The target is an AAA+ ATPase domain-containing protein from Poales, possibly just one domain of it.

Target sequence: MAAAPSRCLLVTGPPGVGKTTLVMRVFEALRAYHPHLSIRGFYTREVRESGERVGFEVVTLDGRSGPLASSKVSSCESFTWPTVGKYKVDIASFELLALPELQVKEDTDLFIIDEVGKMELFCSAFFPAVMRVIESNIPVLATIPAPRLGRDIPGVARLRNHPGAVIDTLNTGNRDAMREGIYNQLSSLLQKR

Starting minibinder sequence: NNDDDDDKEAAEEDVDLSKYTWKYVPGSDQYQGFRVDPETGDLRGYLLSAEETAEFLRLKAAQ

Predicted structure:
């Protein structure tokens, strides 16, 4: 059907398989070998205290960070935050950090979005912003959760079925090959600029 | 100690969805559910899956 290379690369896979690690390895390689690129977006990482995971934070690609979710927050404001599992989701913090990084600007070369997932999708402005990025024709590397028990979040299902997207399923046996493949695809796309 | 995505995507046990108040989010065509946990007072959140959304809409249309 279409012969043009995809500009929207989606990485999915089971929990704990290393989706964030893969994306960040690709980002670091792109930054090292193509330092002139304007790469925007964010990734998420766990926060640990004394070996225990206590939450997650959003980190912009220029290094600013703040909370996404925490099991240890007890402020008055957090009483109104949605709780998912044992974590209270700080929607306002996520919105403040993530949404500005998803504004479509002519000088942006690549968007990285880790993750379009359950916690992030509680932010009502997030999915529309993700769709604007994907439909902008600027290359996108994003992660999405695998369906759980055959069930998919509607926004994730829309991304998975988006005609402009190519989905790579990460597993423990293909991590290195997939990282190299995604890096090479993006490097090739971005050299044509 | 484990580099593990499981808690961000933590398994949701079968929950009683009738205890939730639902908000429609038009941009993603999804329903966000909220309920107050009677023991802790926390606001529990839930996102309907695509399958759960279809069933929810079917039941709503039958009212």
């Amino acid at each position: 059907m279409a012969a043009a290379p995809s500009r929207c690369l989606l990485v999915t896979g089971p929990p704990g398989v290393g989706k964030t690690t893969l994306v960040m390895r690709v980002f670091e390689a792109l930054r090292a070998y193509h330092p002139h690129l304007s790469i925007r977006g964010f990734y998420t990482r766990e926060v640990r205290e004394s070996g225990e995971r206590v939450g997650f934070e959003v980190v912009t690609l220029d290094g600013r960070s703040g909370p996404l979710a925490s099991s240890k927050v007890s402020s008055c404001e957090s009483f109104t935050w949605p709780t998912v599992g044992k974590y209270k989701v700080d929607i306002a913090s996520f919105e403040l950090l993530a949404l500005p990084e998803l504004q479509v600007k002519e000088d942006t070369d690549l968007f990285i979005i880790d993750e379009v997932g359950k916690m992030e999708l509680f932010c009502s402005a997030f999915f529309p912003a993700v769709m604007r990025v994907i439909e902008s024709n600027i290359p996108v590397l994003a992660t999405i959760p695998a369906p759980r028990l055959g069930r998919d979040i509607p926004g994730v299902a829309r991304l998975r079925n988006h005609p402009g997207a190519v989905i790579d399923t990460l597993n423990t046996g293909n991590r290195d090959a997939m990282r190299e493949g995604i890096y090479n695809q993006l490097s090739s796309l971005l050299q044509k600029r | 100690n484990n580099d593990d995505d499981d808690d961000k995507e933590a398994a949701e046990e079968d929950v009683d969805l009738s205890k939730y108040t639902w908000k429609y989010v038009p941009g993603s065509d999804q329903y966000q559910g909220f309920r107050v946990d009677p023991e802790t007072g926390d606001l529990r959140g839930y996102l309907l899956s695509a399958e759960e959304t279809a069933e929810f809409l079917r039941l709503k249309a039958a009212q």

Every structure and every verdict on binding here comes from computation rather than measurement.

## L43T in the third strand

Would L43T be considered an affinity-maturing change? Yes, it is predicted to mature affinity. The binder's L43 rests against the target's T80 and W81 and pairs its backbone with T83. Threonine gives up W81, keeps the rest, and adds hydrogen bonds to the backbone of the target's F79 through both its main chain and its hydroxyl. A small polar side chain beside exposed backbone may be what helps in this setting. This variant becomes the template, the best design so far, on which the next swap is made.

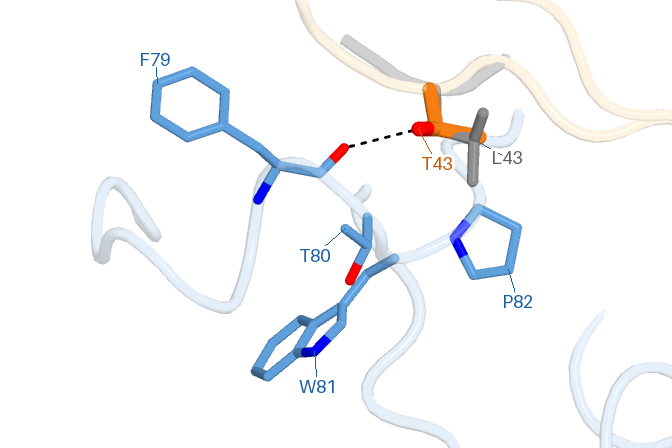
L43T beside the target's F79, T80, W81 and P82, with the old side chain gray, the new one orange and target residues blue. In every panel, a dashed line is a polar contact in that particular model; some don't hold up in repeat predictions, and the text doesn't count them.

## D7Q in the N-terminal loop

What is the expected affinity change for the D7Q variant? None to speak of. In the template, D7 lies against the target's P15, whereas the uncharged glutamine finds no stable partner. The binder's K8 also loses its hydrogen bond to the target's T44. Neither contact seems to count for much, and the template keeps D7.

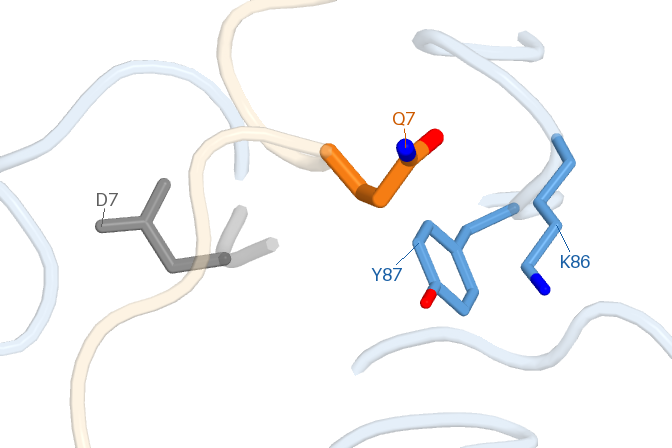
D7Q near the target's K86 and Y87, with the old binder overlaid on the new pose.

## D7E in the N-terminal loop

How does predicted binding shift, if at all, with D7E? It doesn't shift appreciably. Glutamate keeps the negative charge on a longer arm, and trades the contact with the target's P15 for a salt bridge and close contact with R53. An ion pair on a presumably mobile loop may gain little over contact with water. The swap is not kept.

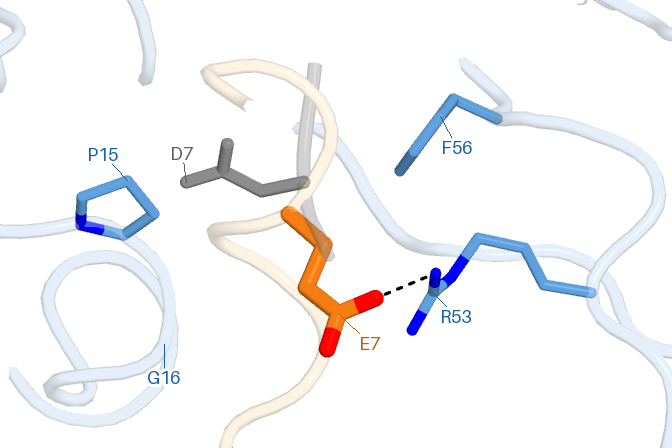
D7E with the target's P15, G16, R53 and F56.

## G45M in the third strand

Would G45M count as an affinity-maturing swap? No, it is predicted to erode affinity severely. The binder's G45 pairs its backbone with the target's T83. With methionine here, the complex cannot be modelled with confidence, so there are no new contacts to trust. A likely explanation is that glycine, having no side chain, allows a close approach that methionine obstructs. The template retains G45.

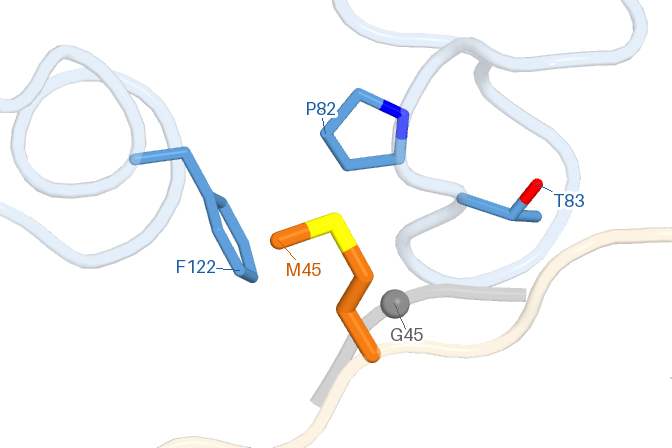
G45M with the target's P82, T83 and F122.

## D6W in the N-terminal loop

What affinity change is expected for the D6W variant? Essentially none. D6 only grazes the target's E46, while tryptophan settles against the target's P15. Aromatic rings often sit well on proline, but the cost of holding a flexible loop in place may offset the benefit. The template is unchanged.

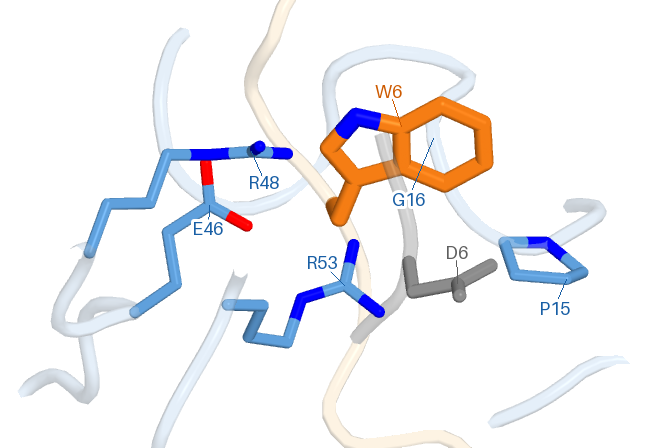
D6W near the target's P15, G16, E46, R48 and R53, with the old binder overlaid on the new pose.

## R44Q in the third strand

Which way, if any, does modelled binding move with R44Q? It moves downward. The binder's R44 lies along the target's T83 and hydrogen-bonds to the backbone of G85. The glutamine variant yields no reliable bound structure, so the reason can only be inferred: a shorter, neutral side chain may be unable to do both jobs. R44 stays in the template.

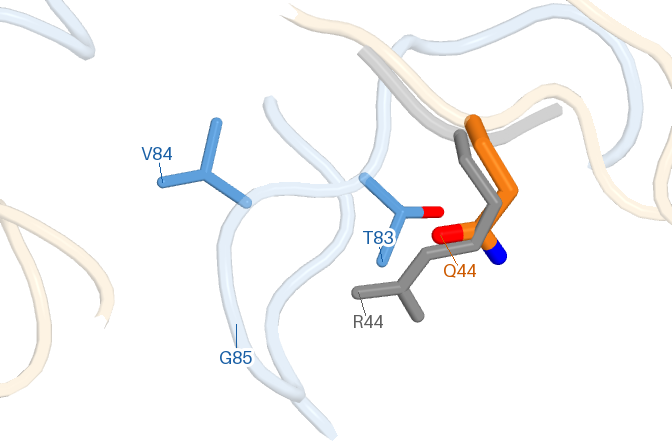
R44Q with the target's T83, V84 and G85.

## L47I in the third strand

Would L47I be considered affinity-maturing? Yes, the prediction is that it matures affinity. Leucine and isoleucine both nestle against the target's K118, L121, F122 and I153, so the contacts do not explain the gain. Isoleucine branches nearer the backbone, which generally favors a strand, and it may also fit this largely hydrophobic patch more snugly. The template now carries L43T and L47I.

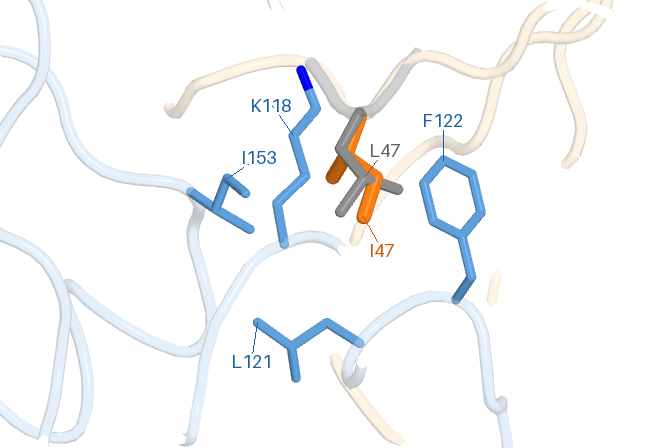
L47I among the target's K118, L121, F122 and I153.

## K8H in the N-terminal loop

What is the expected affinity change with K8H? Nothing notable. The binder's K8 leans on the target's F56 and forms a salt bridge with E115. Histidine, shorter and mostly uncharged, loses these and merely brushes the target's V84. The lysine's contacts look useful, and the structures leave it unclear why losing them costs so little. The template keeps K8.

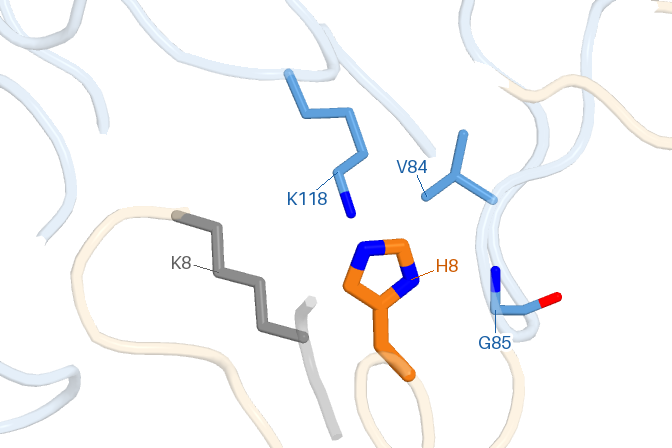
K8H near the target's V84, G85 and K118, with the old binder overlaid on the new pose.

## T43L in the third strand

Does predicted binding shift when T43L restores the original leucine? It stays about level. Leucine still touches the target's T80 and pairs its backbone with T83, but the hydrogen bonds to F79 disappear, as does one from the binder's Q32 to the backbone of the target's F122. Threonine's earlier advantage does not reappear now that I47 is present, which suggests that the value of the F79 bonds is modest or depends on context. T43 remains in the template.

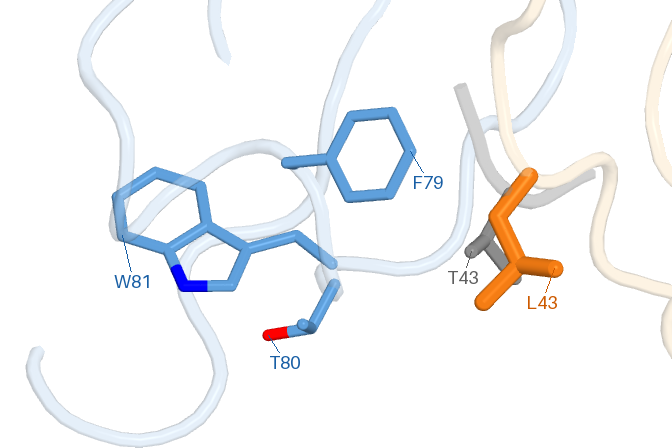
T43L with the target's F79, T80 and W81.

## N2D near the N-terminus

Would N2D count as an affinity-maturing change? No, predicted affinity stays flat. N2 makes only glancing contact with the target's E46, and aspartate has no lasting contact at all. A residue this far out on the tail probably faces mostly water, where an extra negative charge matters little. The swap is left out.

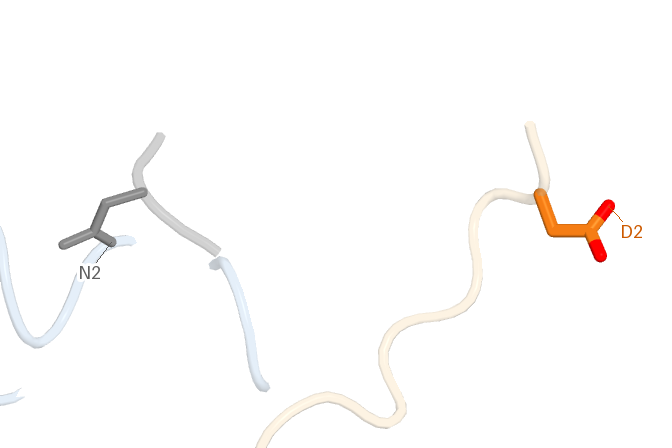
N2D with the old binder overlaid on the new pose and no target residue close enough to draw.

## A50I in the helix

What change in affinity is expected for the A50I variant? An increase. The binder's A50 pairs its backbone with the target's D152. Isoleucine preserves that bond and reaches the target's P154 and A157, nonpolar residues that alanine is too short to cover. The added hydrophobic contact plausibly accounts for the gain, which comes even though the binder's Q32 loses its hydrogen bond to the backbone of the target's F122. A50I joins L43T and L47I in the template.

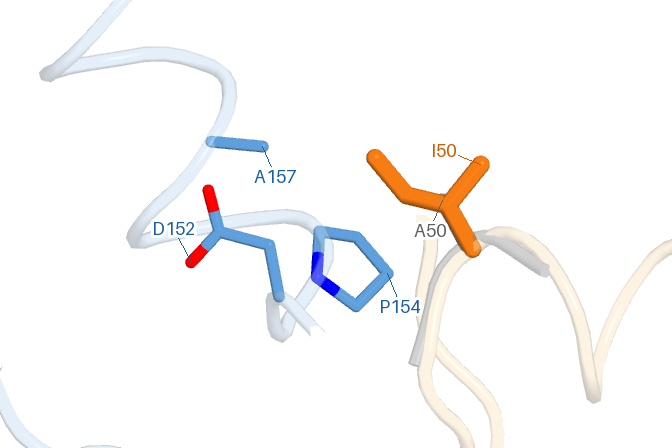
A50I with the target's D152, P154 and A157.

## Q32M in the second strand

How does modelled binding shift, if at all, with Q32M? It hardly moves. Q32 hydrogen-bonds to the backbone of the target's L121 and rests on F122, and methionine keeps only the F122 contact. Nearby, the binder's Q30 switches its hydrogen bond from the backbone of the target's L121 to that of G155. A more hydrophobic side chain against the aromatic ring may make up for the lost polar contact. The template keeps Q32.

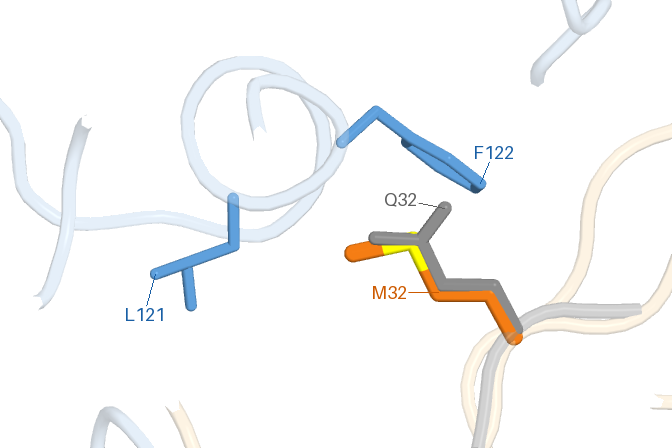
Q32M with the target's L121 and F122.

## T43L alongside I50

Would T43L be affinity-maturing now that the template includes I50? No, affinity is predicted to stay flat. Leucine again drops the hydrogen bonds to the target's F79 while keeping the contact with T80 and the backbone pairing with T83. Those shared features may matter more than which of the two side chains is present. The template continues with T43.

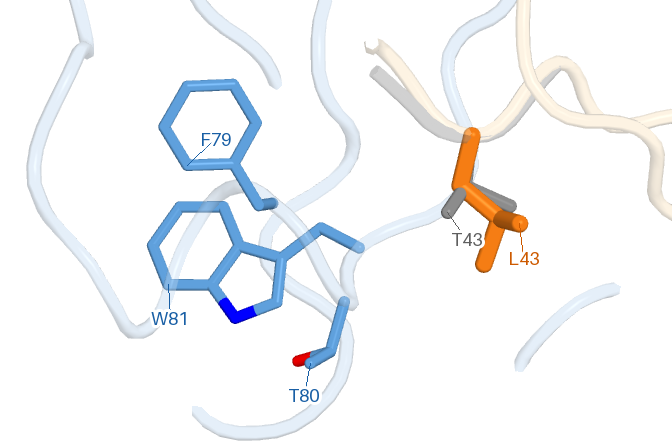
T43L on the I50 template, with the target's F79, T80 and W81.

## G45H in the third strand

What is the expected affinity change for the G45H variant? A large decrease. Histidine presses against the target's P82 and F122, and glycine's backbone pairing with T83 is gone. The losses spread: the binder's V25 leaves the target's S124, S28 leaves F127, and Q32 no longer bonds to the backbone of L121. Taken with G45M, this suggests that a bulky side chain here wedges the two proteins apart. G45 stays.

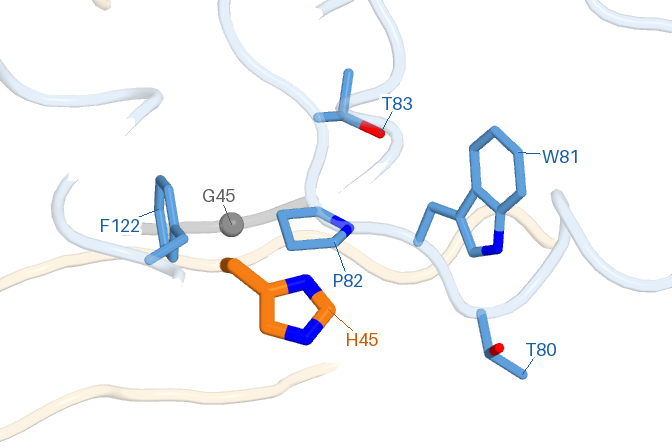
G45H with the target's T80, W81, P82, T83 and F122.

## E9N in the N-terminal loop

Which way, if any, does predicted binding shift with E9N? It shifts upward. The binder's E9 touches the target's P15 and P145 and forms a salt bridge with K19, but it also sits near the like-charged E115. Asparagine gives up P15 and K19, keeps P145, and hydrogen-bonds to E115. It also lies against the target's K118 and bonds to that residue's backbone, while its own backbone bonds to R148. Next door, the binder's A10 gains a backbone hydrogen bond to K118, and A11 meets the target's L149.

Turning a repulsion into a hydrogen bond probably helps this stretch of loop settle, outweighing the lost salt bridge. E9N is carried into the template.

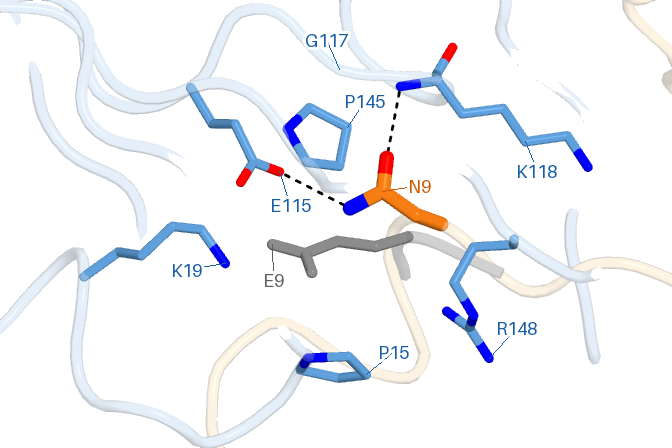
E9N with the target's P15, K19, E115, G117, K118, P145 and R148.

## What the target favors

The best design overall combines E9N, L43T, L47I and A50I. It is predicted to bind far better than the starting design, and its interface is modelled with confidence.

Final sequence: NNDDDDDKNAAEEDVDLSKYTWKYVPGSDQYQGFRVDPETGDTRGYILSIEETAEFLRLKAAQ

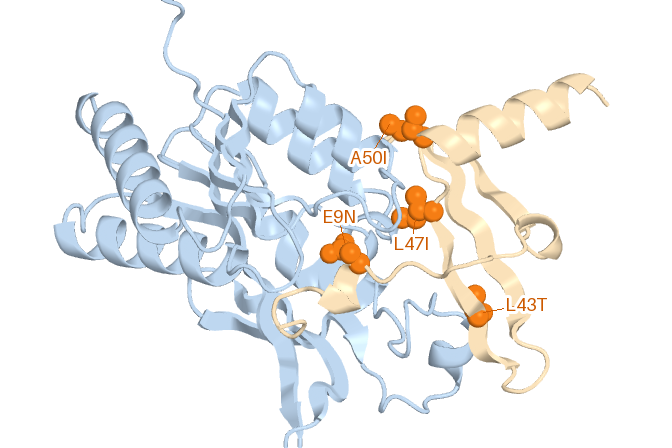
The whole final complex, with the target pale blue, the binder pale orange and side chains that differ from the start as orange spheres.

The predictions favor a binder whose third strand lies close against the target's loop around T83. That calls for glycine at binder position 45 and arginine at 44, reaching the backbone of the target's G85. Threonine at 43 adds bonds to the target's F79, although leucine does about as well in later templates.

Beyond that pairing, the predictions favor branched hydrophobic side chains: isoleucine at 47 against the target's K118, L121 and F122, and isoleucine at 50 over P154 and A157. At binder position 9, they favor a short, neutral hydrogen-bonding side chain such as asparagine beside the target's E115.

The swaps tried at binder positions 2, 6, 7, 8 and 32 make little predicted difference, even when they add a salt bridge or an aromatic contact. The things to avoid are bulk at 45, trading the arginine at 44 for glutamine, and probably a negative charge at 9.